A nanobody against a pyridoxamine 5'-phosphate oxidase family protein

The starting design is a 117-residue nanobody that sits across helices, strands and loops of its target, a pyridoxamine 5'-phosphate oxidase family protein from Alphaproteobacteria.

Target sequence: MTDLSQPDRLDDLVNHIQFRLAAAVSDYSAPWRTPMLATIADGGSTPTLRTVVIRTVDSIAGCVRIYTDRRSDKIGQIADCSAVELGFWDPSASEQLRVAGRAQILTNADAVDTAWAGLRPEARLIYRSATVSGAPLDAATPILPDAGGRDVFTVIEIRWERWDWLWLDQHSHHRARIHWSTDGERRAEWIVP

Starting nanobody: QVQLVESGGGLVQSGDSLRLSCTASGRSLRYFTRGWYRQAPGKRRELVADINPAGKTNYADSVKGRFTISRDNTKDTVYLQMNSLKPEDTAVYYCNARPSFMPPGYWGKGTQVTVSS

Computed backbone of the complex, before any changes:
């Protein structure tokens, strides 16, 4: 029986979540590898969602990175409103993580070049498409990206501010919230599921 | 429902080997610490071996060098390879799965291992 007065269990939970986030980067079969990313459109009035792939996790800096095509809707949305949320779900473990934070489109050429160079050649092919995802299928003549797709390749860094963790256990459900300061300090608490 | 089902127990001679298996169903336990405990008549249940999600193993002193714990996350199964068995190893062996952040976790019903001299 979990005793909610035992704060050392919250440190173990944080370590568990960090392990799973690291596994999302290295294990292609990990369910947390492909979370949903929420962004805000229409001047702050409309939520939008899509699946993204977790590419890096830096637990010291408190951030994750994803790759996207700068022609996608999410880029303009993030530029207008940086508040985002990632939703992770593992149906086999009945374990959910929500990560709220701020997104930044990386402009440092060296960082983006390093990410691009690290992609497997087959992973670069999506950035070479002349068509833009979401466009009408009968749309105008395609315009090819230059530089083998590098000119549209974009890195989004999401600095986390809050984790909301939910585990649906057969005996009882459990939920915790972890608040992260800009210095990486954290405050964790068990909350009502 | 999470269920843990042990198999592989039985009666063997001193010096023999057995391999225990424990398969989970109901949910994935890939991110749980998986373990084996044993209980001999009149004794408390004791840890034999465990293995965390990263693959780090821990063994009771009495079994080091003779027993090996391993896991196969694609089958949600944990194994205990028991070599050079001694009559002192006679016990009911229970598998356990627990998260690091929340005991007591899940227990199997146990499998009997009997080692005759």
């Amino acid at each position: 029986m979990t005793d909610l007065s035992q704060p050392d269990r919250l440190d173990d939970l944080v370590n568990h979540i960090q392990f799973r986030l690291a596994a999302a980067v290295s294990d292609y079969s990990a369910p947390w590898r492909t979370p949903m990313l929420a962004t805000i459109a229409d001047g702050g009035s409309t939520p939008t969602l899509r699946t993204v792939v977790i590419r890096t996790v830096d637990s010291i800096a408190g951030c994750v990175r994803i790759y996207t095509d700068r022609r996608s809707d999410k880029i303009g949305q993030i530029a207008d409103c940086s508040a985002v949320e990632l939703g992770f779900w593992d149906p086999s473990a009945s374990e959910q993580l929500r990560v709220a934070g701020r997104a930044q489109i990386l402009t440092n050429a060296d960082a983006v070049d390093t990410a691009w160079a690290g992609l497997r050649p087959e992973a670069r092919l999506i950035y070479r498409s002349a068509t833009v995802s979401g466009a009408p299928l009968d749309a105008a003549t395609p315009i090819l990206p230059d530089a083998g797709g590098r000119d549209v390749f974009t890195v989004i860094e999401i600095r986390w501010e809050r984790w909301d963790w939910l585990w649906l256990d057969q005996h009882s459900h459990h939920r915790a919230r972890i608040h992260w300061s800009t210095d990486g300090e954290r405050r964790a608490e068990w909350i009502v599921p | 429902q999470v269920q843990l089902v042990e198999s592989g127990g039985g009666l063997v001679q001193s010096g023999d080997s057995l391999r225990l298996s424990c398969t989970a169903s109901g949910r994935s336990l890939r991110y749980f610490t998986r373990g084996w405990y044993r209980q001999a008549p009149g004794k408390r249940r004791e840890l034999v071996a465990d293995i965390n999600p990263a693959g780090k193993t821990n063994y009771a002193d009495s079994v080091k060098g003779r027993f090996t714990i391993s896991r196969d996350n694609t089958k949600d199964t944990v194994y205990l390879q028991m070599n050079s068995l001694k009559p002192e190893d006679t016990a009911v062996y229970y598998c356990n799965a627990r998260p690091s952040f929340m005991p007591p976790g899940y227990w199997g019903k146990g499998t009997q291992v009997t080692v005759s001299s």

Numbering is sequential along each chain and follows no antibody scheme. The binder's CDR3 lays Phe101 among target Asp12, Leu13, His16, Trp165 and Trp167, with binder Met102 on neighbouring aromatic residues. Tyr31 of CDR1 joins Pro53 and Ala54 of CDR2 around target Phe19, while binder Arg27 and Ser28 hydrogen-bond to the target's backbone. All structures and effects here come from computation, not experiment. Each variant is compared with the reference, the best design so far.

Y106L replaces a CDR3 tyrosine that hydrogen-bonds to target Asp169 and rests on Gln170. Computed against the reference, it is negative for binding. Leucine finds no lasting contact, probably because it lacks the reach and hydroxyl that suit this polar patch.

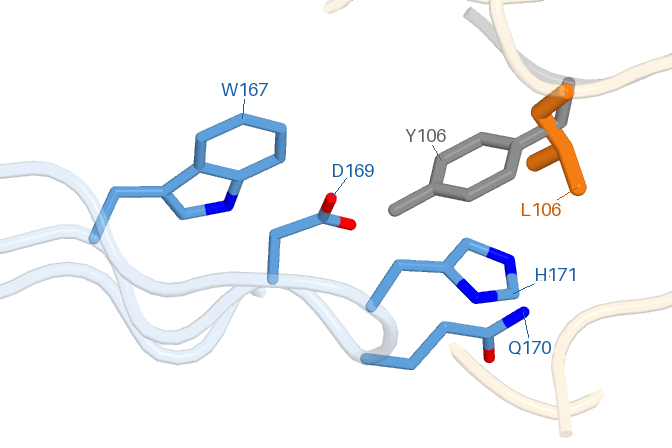
Y106L near target Asp169 and Gln170, with the old side chain gray, the new one orange and target residues blue. Dashes in these pictures mark polar contacts in a single prediction; some don't hold up in repeat predictions, and the text doesn't count them.

R30L+P53Y changes CDR1 Arg30, which forms a salt bridge with target Asp27, and CDR2 Pro53, which touches target Phe19. In this model, the pair appears to leave the binder far worse at binding. Tyr53 still meets Phe19, but Leu30 has no steady partner. The lost charge pair or the added bulk could be responsible.

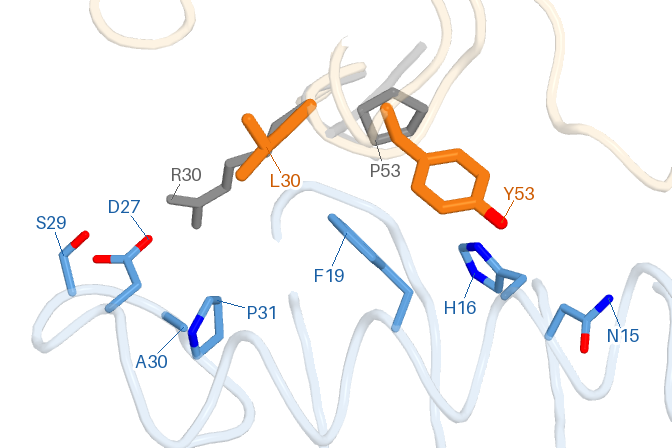
R30L+P53Y with target Phe19 and Asp27.

P99L changes a CDR3 proline lying against target Trp167. Carrying it, the binder is predicted to bind better, and this variant becomes the reference. Leu99 keeps the tryptophan contact, while binder Ser100 gains a hydrogen bond to target Asp12 and binder Phe101 trades target Trp167 for Arg9. Releasing proline's backbone constraint may let the loop settle against the helix.

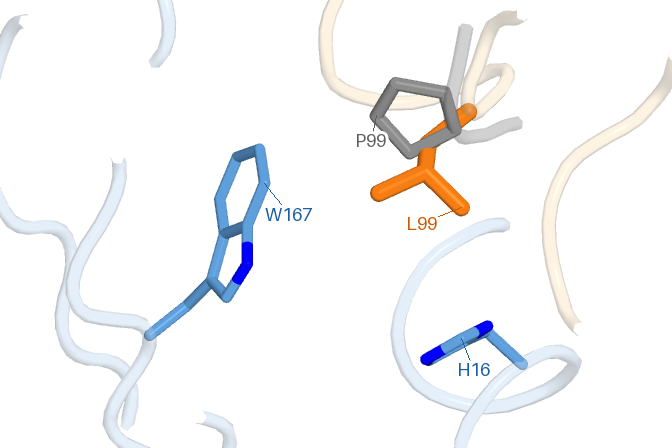
P99L with target His16 and Trp167.

M102L alters the CDR3 methionine nestled against target Trp167, His174 and Trp190. The computed effect on binding is flat, so the reference stays. Leucine touches the same residues and seems an adequate hydrophobic substitute, although binder Ser100 loses its hold on target Asp12.

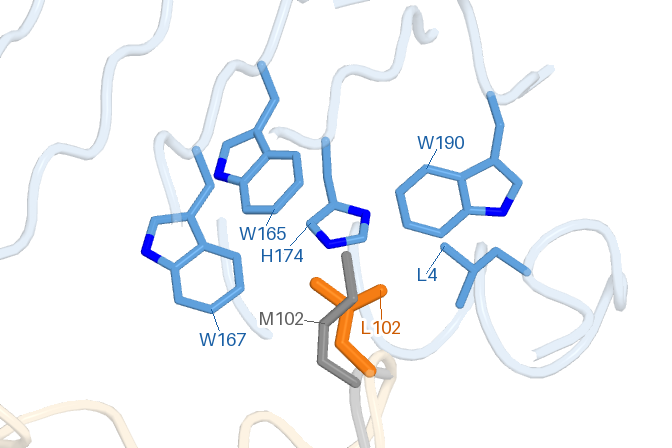
M102L with target Trp167, His174 and Trp190.

P53D+Y106W replaces the CDR2 proline on target Phe19 and the CDR3 tyrosine bonded to target Asp169. Modelled binding appears far worse. The binder cannot be placed reliably, so its contacts are unknown. A charge beside Phe19 and the loss of the tyrosine hydroxyl are both plausible costs.

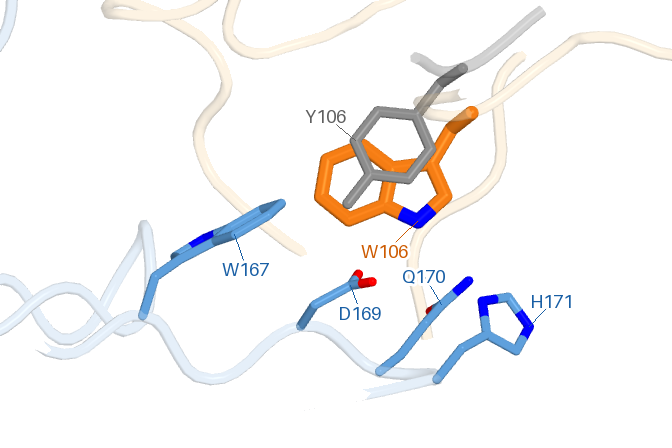
Y106W with target Asp169 and Gln170.

Y31I removes the CDR1 ring that lies on target Phe19 and Arg20. With it, the binder is expected to bind far worse than the reference. No trustworthy binding arrangement emerges. A short, branched side chain is perhaps a poor match for the flat aromatic and guanidinium groups of this helix.

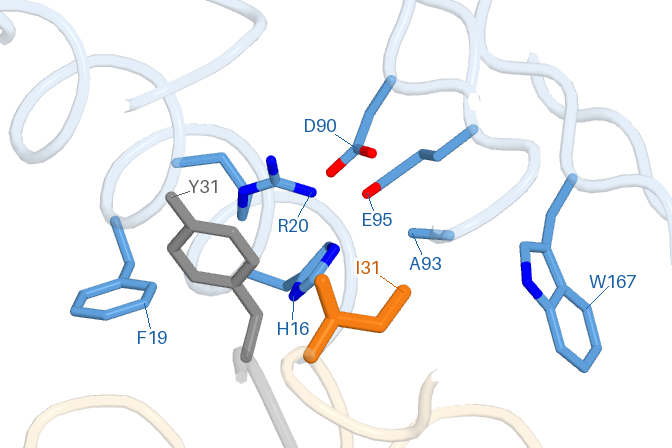
Y31I with target His16, Phe19 and Arg20.

S100K replaces the CDR3 serine that touches and hydrogen-bonds to target Asp12. Computed against the reference, it is neutral for binding and is not kept. Lysine makes a salt bridge with the same aspartate, but the cost of desolvating and ordering a long side chain may cancel the benefit.

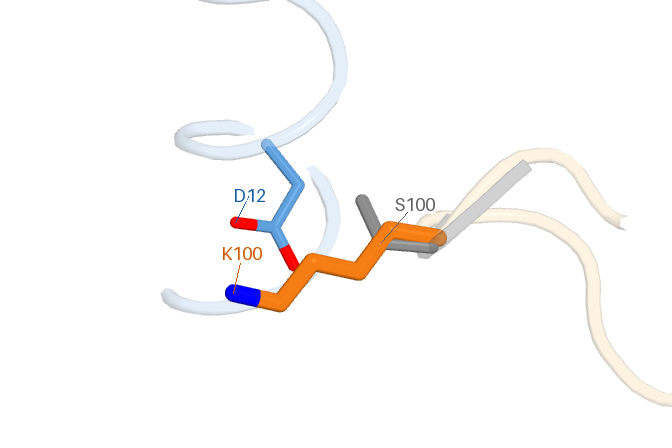
S100K with target Asp12.

P104H changes a CDR3 proline that has no persistent contact with the target. In this model, it appears to improve binding, and it joins P99L in the reference. His104 also has no steady partner, but binder Arg27 gains a salt bridge with target Asp169 while losing its bond to the Ala93 backbone, and binder Phe101 reaches target Trp190. The benefit is probably indirect, through loop shape.

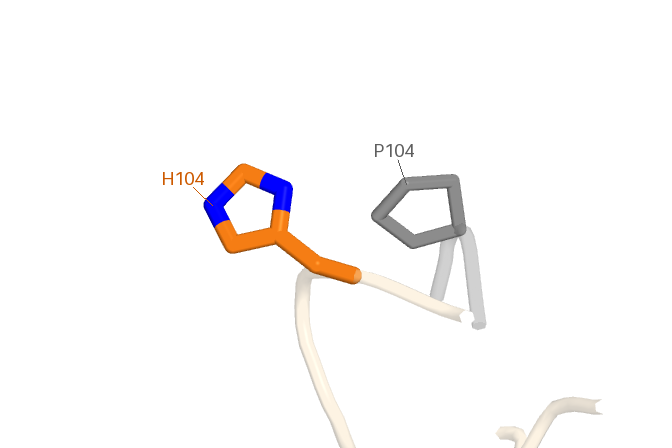
P104H, with no target residue near enough to draw.

R98H+M102L pairs a change at CDR3 Arg98, which makes no stable target contact, with replacement of Met102, now against target Trp165, Trp167, His174 and Trp190. Carrying both, the binder is predicted to bind better, and both enter the reference. Leu102 keeps those partners except Trp165, His98 has none, and binder Arg27 regains its bond to target Ala93. The earlier neutral M102L result points toward R98H, but the background has since changed, so the credit stays with the pair.

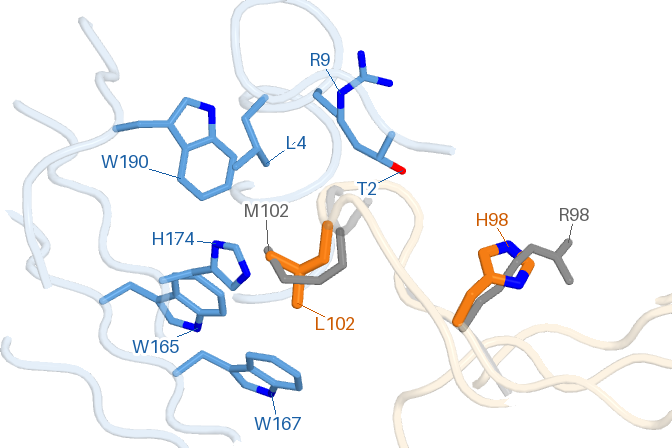
R98H+M102L with target Trp165, Trp167, His174 and Trp190.

F101N replaces the CDR3 ring lodged among target Arg9, Asp12, Leu13, His16 and Trp165. The computed effect is strongly negative for binding. Asn101 hydrogen-bonds to Asp12 and makes a backbone hydrogen bond with Arg9, but the ring's packing is gone. Polar bonds apparently cannot repay the loss of so much buried nonpolar surface.

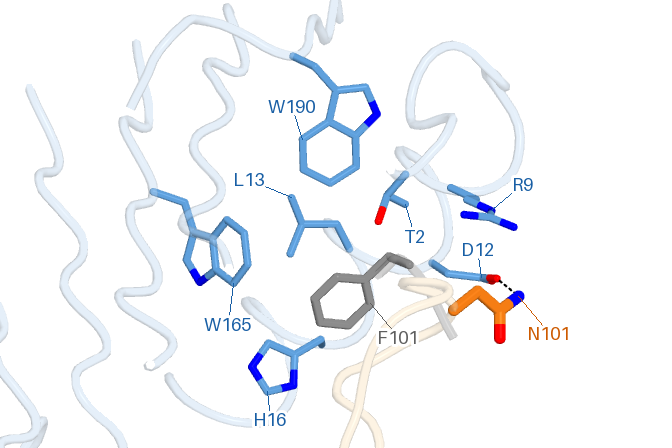
F101N with target Arg9, Asp12, Leu13, His16 and Trp165.

Y31D puts an acid in place of the CDR1 tyrosine, which now covers target Phe19, Arg20 and Ala23. In the model, the binder appears far worse at binding. Asp31 touches target His16 instead and sits near the like charge of Glu95. Repulsion may contribute, but the isoleucine result suggests that losing the ring is costly in itself.

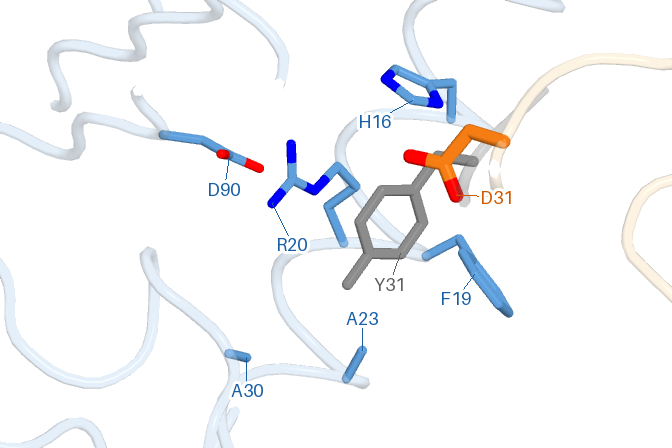
Y31D with target His16, Phe19, Arg20 and Ala23.

F101S returns to the CDR3 phenylalanine between the target's helix and Trp165. With serine there, the binder is expected to bind worse than the reference. Ser101 touches only target Asp12 and Leu13, again suggesting that the site needs a large nonpolar group. The contacts do not show why serine costs less than asparagine.

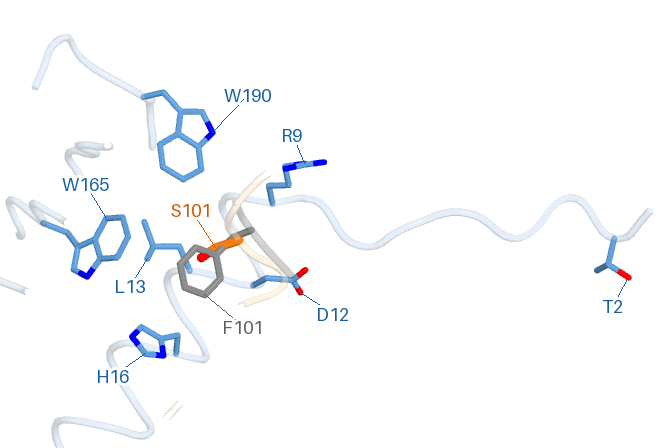
F101S with target Asp12, Leu13, His16 and Trp165.

H104P restores the original CDR3 proline in place of a histidine without a regular target partner. Computed against the reference, it is negative for binding. Proline makes no lasting contact either, but binder Pro103 leaves target His174 and binder Arg27 stops resting on target Ala93. This supports a role for position 104 in arranging the loop.

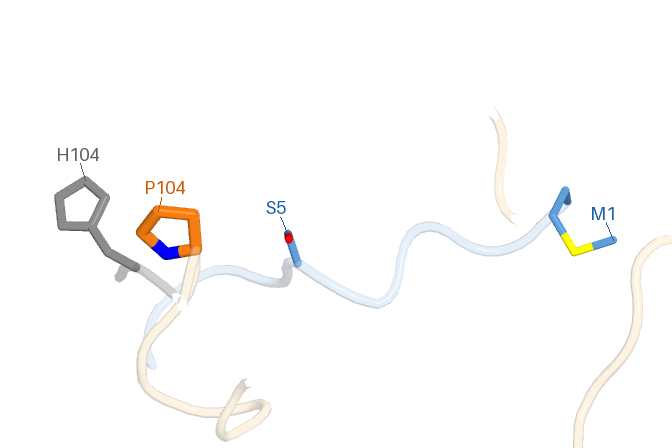
H104P with target Met1 and Ser5.

L99M exchanges the CDR3 leucine on target Trp167 for methionine. Modelled binding appears no better or worse, and leucine stays. Met99 leans on target His16 instead, which suggests that either flexible hydrophobic residue can find useful contact here.

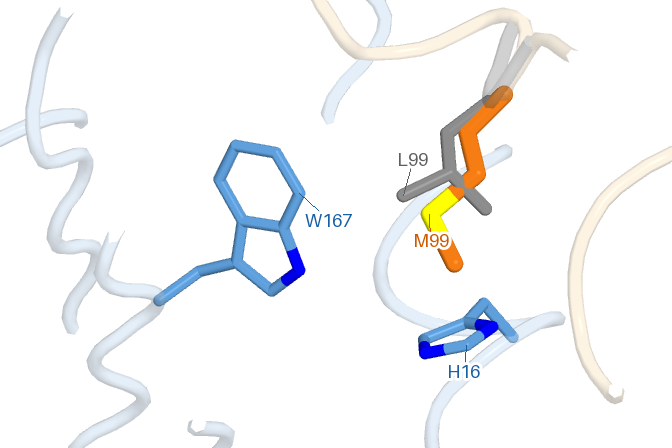
L99M with target His16 and Trp167.

A54F+H104P enlarges the CDR2 alanine beside target Phe19 and replaces the noncontacting CDR3 histidine. Carrying both, the binder is predicted to bind far worse. Phe54 still touches Phe19, and binder Pro103 again loses target His174. The drop exceeds that of H104P alone, so the bulky ring probably adds a cost, though the contacts do not reveal how.

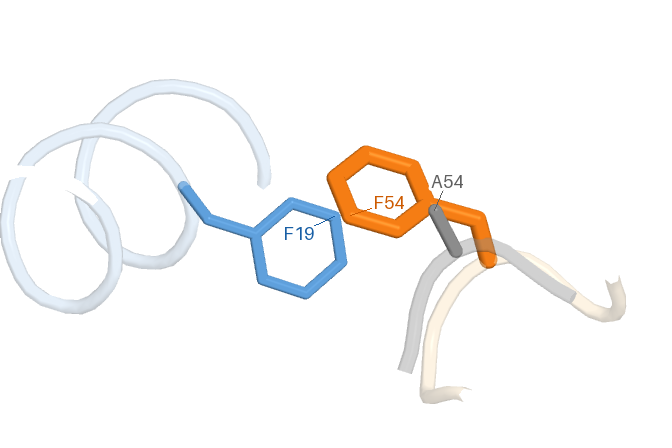
A54F with target Phe19.

L99Y+H104P combines the same reversion with a change to the CDR3 leucine on target Trp167. The computed result is negative for binding. Tyr99 touches target His16 and Trp167 and hydrogen-bonds to Glu95, while binder Ser100 and Pro103 lose their links to target Asp12 and His174. The outcome resembles H104P alone, so tyrosine's added contacts seem not to offset the proline.

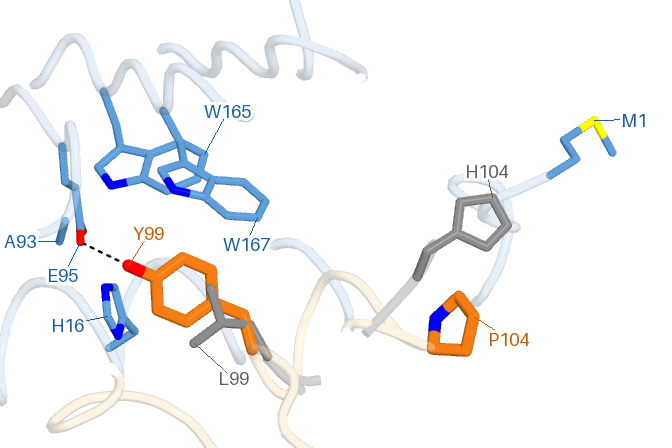
L99Y+H104P with target His16, Glu95 and Trp167.

The best design overall carries R98H+P99L+M102L+P104H. It is predicted to bind far better than the start, and its interface is modelled with confidence.

Final nanobody: QVQLVESGGGLVQSGDSLRLSCTASGRSLRYFTRGWYRQAPGKRRELVADINPAGKTNYADSVKGRFTISRDNTKDTVYLQMNSLKPEDTAVYYCNAHLSFLPHGYWGKGTQVTVSS

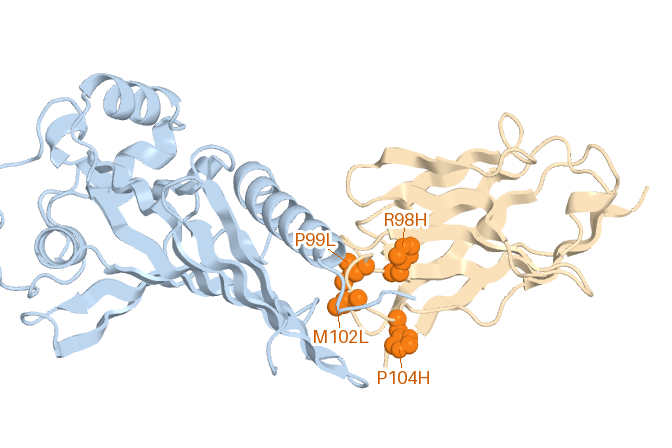
The whole final complex, with the target pale blue, the binder pale orange and the side chains of R98H+P99L+M102L+P104H as orange spheres.

The predictions favor a binder with two aromatic anchors: Tyr31 on target Phe19, Arg20 and Ala23, and Phe101 between the target's helix and Trp165. Beside the target's aromatic strand residues, they favor leucine or methionine at binder positions 99 and 102. Within CDR3, histidine is preferred to proline at 104, and His98 is favored together with Leu102, although neither histidine steadily touches the target.

Around this core, the favored design keeps Tyr106 and Arg27 bonded to target Asp169 and Ser28 paired with the backbone of target Ser92, while serine or lysine at binder position 100 suits target Asp12. Compact Pro53 and Ala54 remain the safer choices beside target Phe19, though they are changed only in combinations. The predictions argue against small polar residues at 101, isoleucine or aspartate at 31, leucine at 106, and proline at 99 or 104.